A Nanobody on a Methyltransferase Domain: Changes at the Interface

The target was a methyltransferase domain-containing protein from Pseudomonadota, and the binder was a nanobody, a single-domain antibody fragment. Every structure here was modelled, and the direction of each change in binding was likewise predicted by computation, with no measurement to confirm it. Residues are numbered sequentially along each chain, not by an antibody scheme.

Target sequence: MAHQGDENMSNHTNVNFLETGNDETERLALEECIKRQRFDQRVSVLVIPAGRCELAIKFARLGAQVVAADLASWRSEVDGRILANGQHDNITYLEGSVSHFPENPPGEPFDIIVIRRGLCHMPYEQARRAVRQLLLNLKIGGRLYVSILGLHSELSDHYADTEVPVEQRFAKLSPALIKKYGITGEVCLYTERNLFMLLLDAGASVLRTLTTTHGNVKAVAVRV

Starting nanobody: DVQLVESGGGLVQPGGSLRLSCAYSGSTSGIYVVDWYRQAPGKERELVAGISKSYISPADSTNYADSVKGRFTISRDSAKNTVYLQMNSLKPEDTAVYYCNAKKWAGGRFENYWGQGTQVTVSS

Predicted structure:
């Protein structure tokens, strides 16, 4: 199973309802892309992990150049979807993970980076280092949009580390929730404060945090 | 500019083999992925196989469409600036024009190059 501390465990499981829906941060990221397109150069976007590339396709339809990063094993399925949507010239699929993203990737520096999940599949300190590395690929004044599994959600039901400080929180979900969501490895579940401090400590300026009705935690940040 | 030239297509019996070559030349610095696509009459172009620079490991990363896994192998000879597609156990369903595609990152922008294609016909 893809849970050995490798945050490139982006998978196409049914946890989407925990992360998406009427997602204000997705809307804000797309609006930011529109605002930035007033200039002569195309907006450059990183979506990591790529997932099913639905968000990447939305950015590409706005005219952005998009890098979507995930496991190599998903490339054929995802490239098929990209091609079927007419976006082959606008979306580049890259093998990469939030913990092992290269210093000088194609597409850098990005105007917008979107991180959906991924970070919860590693200990807090490792997540902080991963965000710091990704900030190096973001333009000064560029925006980072993060979504992560929340502590104040059904996922905390029988979660061993509910009362453990975030720096030391890293445990499996209950057996029922492992079965329900297919999340077999240890996770760090976040509060809004946890995500705010993660981003601040990684070197970003945090503009907003929020928690969805399903308990996912999200943030908008800027590289300064 | 990058120039892509495919070769190695032809007529082959079911169960036979062919090796396609994609030679790339010109300003090739910055190419980070080379793919083979194919298009059968009346169908949309589809990805067959790809080979890319891994930014995680020193070895190239490869991927294959499910319909060709185990039968086709993509490889690269960097000294010759050539990507190969070894096609074994060919089926009539593999009949198509095969296209080479290269993506390049240079000068702050993505560039996308296609070859003219090479015909592969598998008939009994």
């Amino acid at each position: 199973m893809a849970h050995q501390g490798d945050e490139n465990m982006s998978n196409h499981t049914n946890v989407n309802f925990l992360e998406t829906g009427n997602d204000e941060t997705e809307r804000l990221a797309l609006e930011e892309c529109i605002k930035r397109q007033r200039f002569d150069q195309r907006v450059s976007v990183l979506v990591i992990p790529a997932g099913r590339c639905e968000l990447a396709i939305k950015f590409a339809r706005l005219g952005a150049q998009v890098v979507a990063a995930d496991l190599a094993s998903w490339r054929s399925e995802v490239d098929g979807r990209i091609l079927a949507n007419g976006q082959h010239d606008n979306i580049t699929y890259l093998e990469g993970s939030v913990s092992h993203f290269p210093e000088n990737p194609p597409g850098e520096p990005f105007d917008i980076i979107v991180i959906r999940r991924g970070l919860c599949h590693m200990p807090y300190e490792q997540a902080r280092r991963a965000v710091r590395q990704l900030l190096l690929n973001l333009k000064i004044g560029g925006r980072l949009y993060v979504s992560i599994l929340g502590l104040h959600s059904e996922l905390s039901d029988h979660y061993a580390d509910t009362e453990v400080p975030v720096e030391q929180r890293f445990a499996k979900l209950s057996p029922a929730l492992i079965k329900k969501y297919g999340i077999t490895g240890e996770v760090c579940l976040y509060t809004e404060r946890n995500l705010f401090m993660l981003l601040l400590d990684a070197g970003a300026s945090v503009l907003r945090t929020l928690t969805t009705t399903h308990g996912n935690v999200k943030a908008v940040a800027v590289r300064v | 500019d990058v120039q892509l030239v495919e070769s190695g297509g032809g007529l082959v019996q079911p169960g036979g083999s062919l090796r396609l070559s994609c030679a790339y030349s010109g300003s090739t610095s910055g190419i980070y992925v080379v793919d083979w696509y194919r298009q059968a009459p009346g169908k949309e172009r589809e990805l067959v196989a790809g080979i890319s620079k891994s930014y995680i490991s020193p070895a190239d990363s490869t991927n294959y469409a499910d319909s060709v896994k185990g039968r086709f192998t993509i490889s690269r000879d960097s000294a010759k600036n050539t990507v190969y597609l070894q096609m074994n156990s060919l089926k009539p369903e593999d009949t198509a024009v095969y296209y080479c595609n290269a993506k390049k990152w240079a000068g702050g922008r993505f560039e996308n190059y296609w070859g003219q294609g090479t015909q592969v016909t598998v008939s009994s």

In the starting model, the nanobody sat across a helix carrying Arg75 and Asp79, neighboring strands that included Thr92 and Leu94, and a proline-rich loop around Pro102 to Gly107. From CDR1, the binder's Tyr32 hydrogen-bonded to target Thr92, and its Asp35 formed a salt bridge with target Arg75. From CDR2, Tyr55 lay against target Leu94, Pro102 and Pro106. CDR3 supplied Lys103, which reached the backbone of target His88 and Ile91; Trp105 and Phe110, which covered Pro106 and Gly107; and Asn112, which hydrogen-bonded to His88 and Asp89. This design was the first reference.

1. The first mutant carried G50D in CDR2. Its predicted affinity decreased greatly, and the reference stayed as it was. Gly50 had made only marginal contact with target Arg75, and with Asp50 the model gave no reliable placement for the residue. An acid near an arginine might look attractive, but Asp50 also brought bulk and charge to a spot that had held neither, which may be why it was not accommodated.

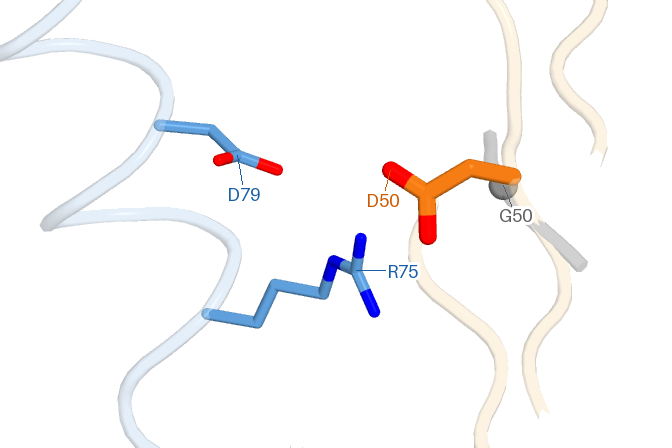
G50D in CDR2, with the old side chain in gray, the new one in orange, and target Arg75 and Asp79 in blue. Only one of the repeated predictions is pictured each time, with dashes for its possible hydrogen bonds; only those that persist from model to model count as bonds in the text.

2. The next mutant combined two CDR3 changes, W105H and N112L. Together they were computed to be strongly unfavorable, so neither was kept. Trp105 had covered target Pro106 and Gly107, while Asn112 had hydrogen-bonded to His88 and Asp89. Neither replacement could be placed with confidence. Leucine cannot form side-chain hydrogen bonds, and histidine offers a smaller surface than tryptophan; either loss may have contributed, and the pair does not show which mattered more.

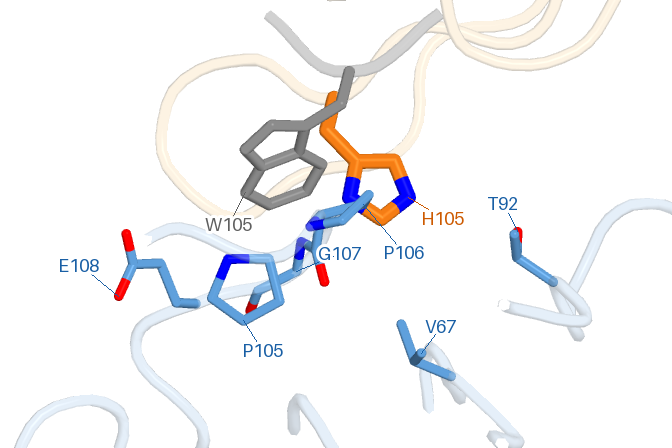
W105H in CDR3, shown with target Val67, Thr92, Pro105, Pro106, Gly107 and Glu108.

3. F110E replaced an aromatic residue in CDR3 with an acid. Predicted binding was greatly reduced, and Phe110 remained in the reference. Phe110 had rested on target Gln65, Val67, Pro106 and Gly107, whereas Glu110 had no dependable modelled position. The likely difficulty was a negative charge placed against a largely nonpolar surface.

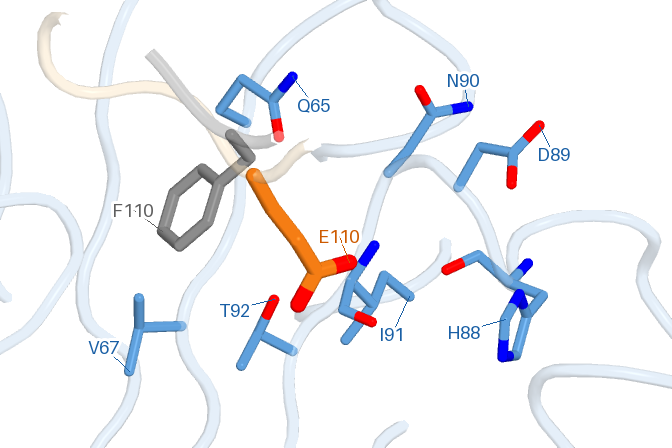
F110E laid onto the earlier design's pose, near target Gln65, Val67, His88, Asp89, Asn90, Ile91 and Thr92.

4. F110D tested the shorter acid at the same position. It too was expected to reduce affinity severely, and the reference did not change. Asp110, like Glu110, was not confidently placed against the patch that Phe110 had covered. Aspartate shares glutamate's charge and is smaller still, so the same mismatch with Val67 and Pro106 probably applied.

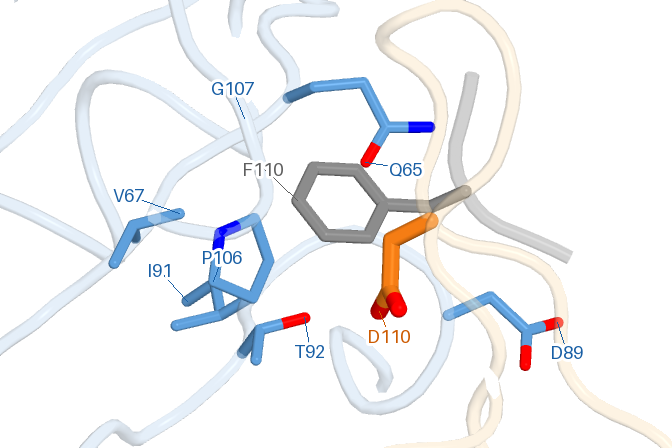
F110D laid onto the earlier design's pose, near target Gln65, Val67, Asp89, Ile91, Thr92, Pro106 and Gly107.

5. K103P put a proline in the middle of CDR3. The change was computed to be highly unfavorable and was not carried forward. Lys103 had used its side chain to hydrogen-bond to the backbone of target His88 and Ile91, while also lying against His88. Pro103 had no trustworthy modelled position. Its side chain cannot form hydrogen bonds, which plausibly accounts for part of the loss.

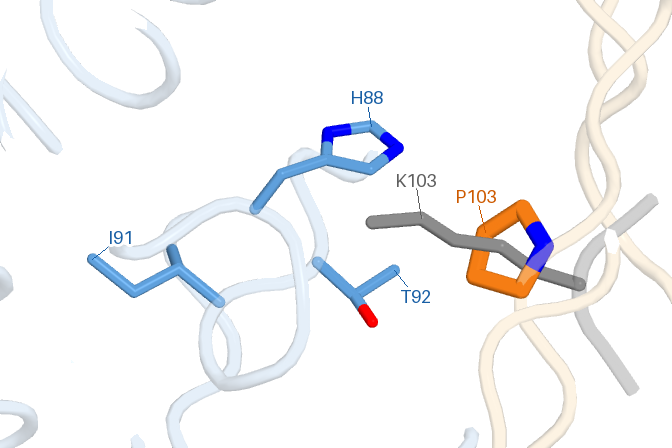
K103P in CDR3, beside target His88, Ile91 and Thr92.

6. This mutant paired V33S in CDR1 with K103R in CDR3. Predicted affinity increased, and both changes passed into the reference. Ser33, like Val33, only grazed target Arg75. Arg103 kept its hydrogen bond to the backbone of His88, gave up the one to the backbone of Ile91, and gained side-chain bonds to His88 and Thr92. There were costs: Arg103 came near the like-charged Arg75, and the binder's Tyr32 lost its contact with Pro106. Arginine's greater capacity for hydrogen bonding may have helped, but the two changes were not tested separately.

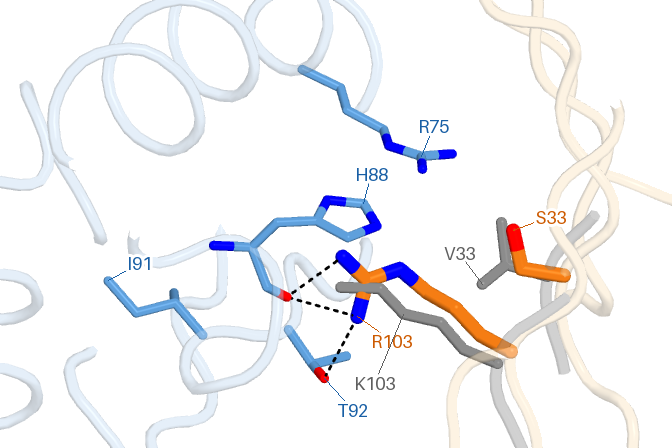
V33S and K103R, near target Arg75, His88, Ile91 and Thr92.

7. Y32E in CDR1 and Y55T in CDR2 were introduced together. Predicted binding was greatly reduced, and the reference kept both tyrosines. Tyr32 had hydrogen-bonded to target Thr92 and lain against it; Glu32 touched Pro106 instead. Thr55 kept contact with Leu94 and Pro102 and bonded to the backbone of Glu95, but lost Pro106. Elsewhere, the binder's Ser52 gained a hydrogen bond to Arg75. These gains did not offset the predicted loss, perhaps because both changes removed aromatic surface; their separate shares are unknown.

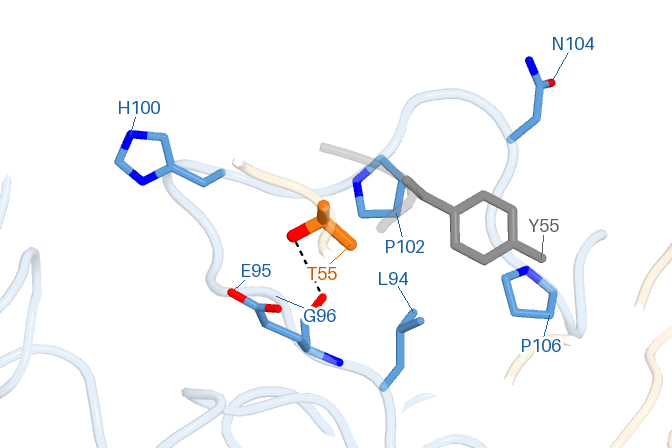
Y55T in CDR2, with target Leu94, Glu95, Gly96, His100, Pro102, Asn104 and Pro106.

8. Y32D and D35N both altered CDR1. The combination was expected to reduce affinity sharply, and neither change was adopted. Tyr32 had bonded to Thr92, and Asp35 had formed the salt bridge with Arg75; neither new residue had a confident modelled position. Asparagine is neutral and cannot replace a salt bridge, which offers one likely reason, though Y32D may have contributed as much or more.

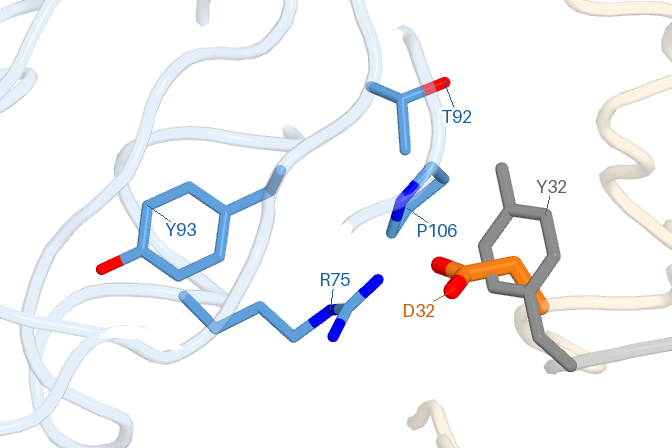
Y32D in CDR1, near target Arg75, Thr92, Tyr93 and Pro106.

9. Y55M exchanged the CDR2 tyrosine for methionine. This change was computed to be strongly favorable, and Met55 entered the reference. Tyr55 had touched Leu94, Pro102 and Pro106. Met55 instead lay against Ala69, Leu94, Gly96, Phe101 and Pro105, with a backbone-to-backbone hydrogen bond to Glu95. The binder's Tyr32 also gained contact with Leu94 and Pro106, and its Ser54 bonded to Glu95. A flexible, nonpolar side chain probably suited this mostly nonpolar surface better than the bulkier tyrosine.

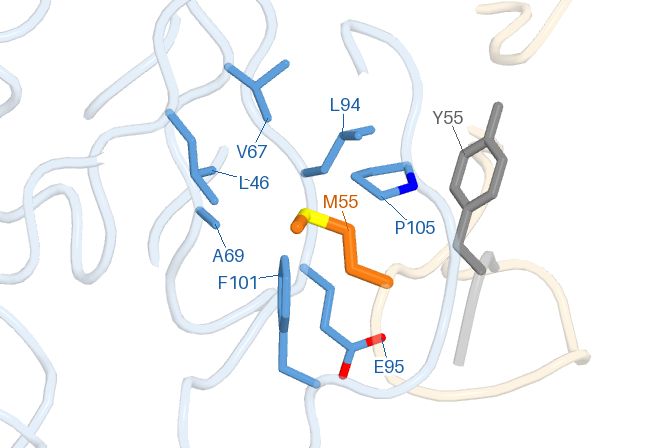
Y55M, with the old binder laid onto the new pose, near target Leu46, Val67, Ala69, Leu94, Glu95, Phe101 and Pro105.

10. N101W placed a large aromatic residue in CDR3. Its predicted affinity fell steeply, and Asn101 was retained. Asn101 had hydrogen-bonded to target His88, while Trp101 merely lay against it. The binder's Tyr32 lost its bond to Thr92 and its contact with Leu94, and Tyr37 exchanged a bond to Asp79 for one to His88. Tryptophan's bulk may have displaced these neighbors, outweighing a new bond between Ser33 and Arg75.

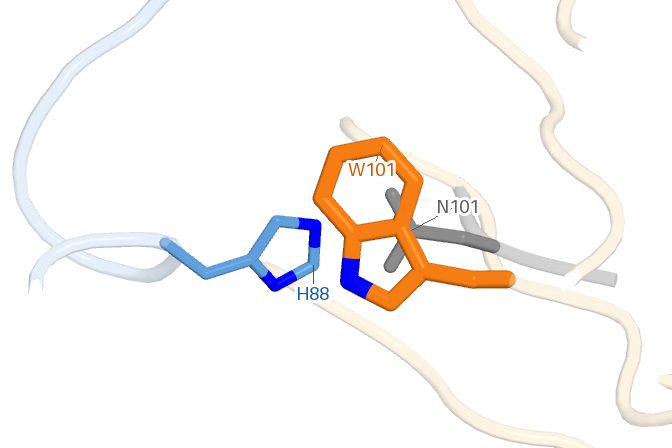
N101W in CDR3, beside target His88.

11. F110L kept position 110 nonpolar but removed its aromatic ring. The change was computed to be unfavorable, though less severely than the acids there, and Phe110 stayed. Leu110 kept its backbone hydrogen bond to Gln65 and its contact with that residue, but no longer touched Val66, Val67, Thr92, Pro106 or Gly107. Leucine's smaller surface is the likely reason.

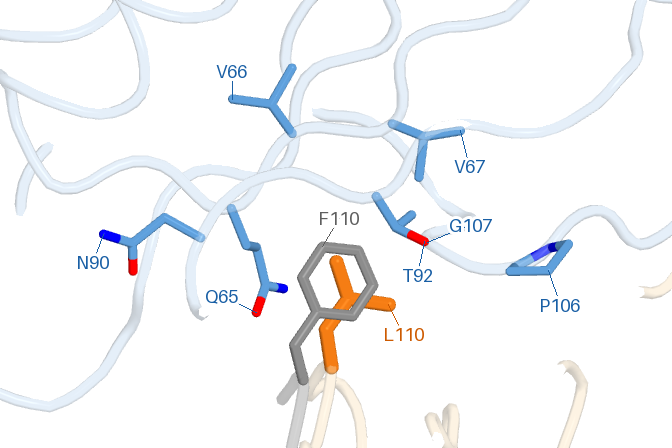
F110L in CDR3, with target Gln65, Val66, Val67, Asn90, Thr92, Pro106 and Gly107.

12. S54Y enlarged a small polar residue in CDR2. Predicted binding was reduced, and Ser54 was kept. Ser54 had hydrogen-bonded to target Glu95; Tyr54 gave up that bond and lay on Pro106. Nearby, the binder's Met55 lost Ala69 and Leu94, and Tyr32 lost Leu94. The larger side chain may have crowded its neighbors away from their nonpolar contacts.

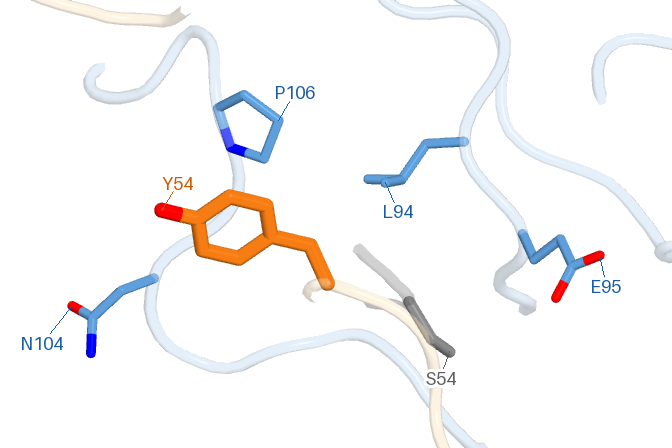
S54Y in CDR2, near target Leu94, Glu95, Asn104 and Pro106.

13. N112R replaced a short polar residue in CDR3 with a long, basic one. A large drop in affinity was predicted, and the reference was unchanged. Asn112 had hydrogen-bonded to His88 and Asp89, while Arg112 had no reliable modelled position. Opposite charge might have favored a pairing with Asp89, so size is the more plausible obstacle.

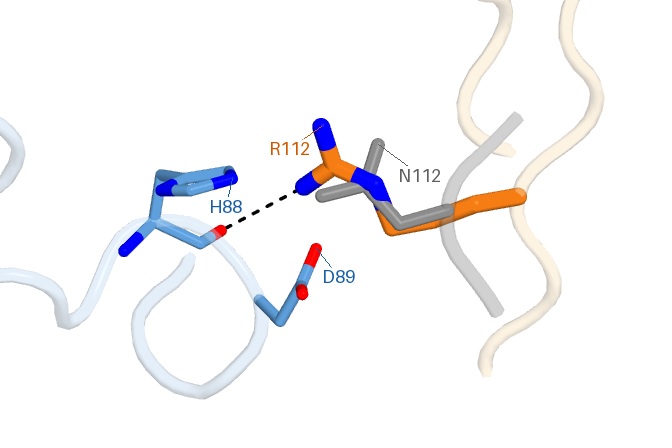
N112R in CDR3, near target His88 and Asp89.

14. M55L returned to CDR2, replacing one nonpolar side chain with another. It was expected to enhance affinity, and Leu55 replaced Met55 in the reference. Leu55 kept Leu94, Gly96 and Phe101, along with the backbone-to-backbone bond to Glu95. It gave up Ala69 and Pro105, and gained Pro102 and side-chain contact with Glu95. These contacts were exchanged more than improved, so they do not clearly explain the gain.

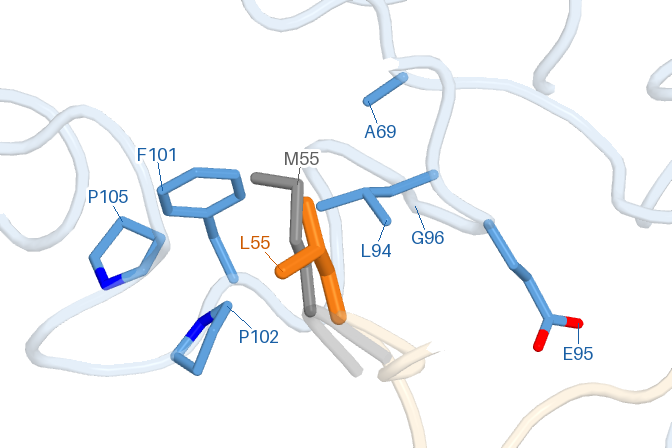
M55L in CDR2, with target Ala69, Leu94, Glu95, Gly96, Phe101, Pro102 and Pro105.

The best design therefore carried V33S, Y55L and K103R, and its predicted affinity was far above that of the starting nanobody.

Final nanobody: DVQLVESGGGLVQPGGSLRLSCAYSGSTSGIYSVDWYRQAPGKERELVAGISKSLISPADSTNYADSVKGRFTISRDSAKNTVYLQMNSLKPEDTAVYYCNARKWAGGRFENYWGQGTQVTVSS

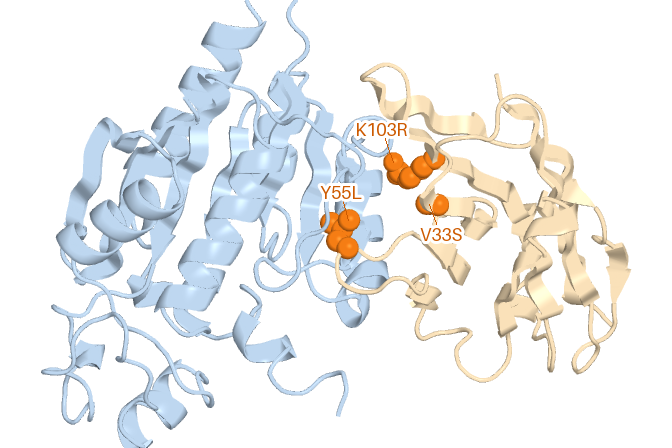
The whole final complex, with the target in pale blue, the binder in pale orange, and the side chains that differ from the start as orange spheres.

What this target wants from a binder, as far as the predictions go, is nonpolar surface in two places and well-placed polar groups between them. At binder position 55, facing Leu94, Phe101 and Pro102, they favor a mid-sized aliphatic side chain: methionine over tyrosine, and leucine over methionine. At position 110, against Gln65, Val66 and Val67, they favor phenylalanine; leucine was weaker, and acids fared much worse.

Around His88, the predictions favor asparagine at 101 and 112 and a long basic residue at 103. Arginine's advantage over lysine remains uncertain, because it arrived with V33S. Near Glu95, small, polar Ser54 was preferred to tyrosine, and Gly50 was preferred to aspartate. Tyr32 on Thr92, Asp35 on Arg75, and Trp105 on Pro106 and Gly107 all look worth keeping, but they were changed only in combinations, so their individual importance is unproven. The predictions advise against acids on the nonpolar patch, proline at 103, and bulky side chains at 54, 101 or 112.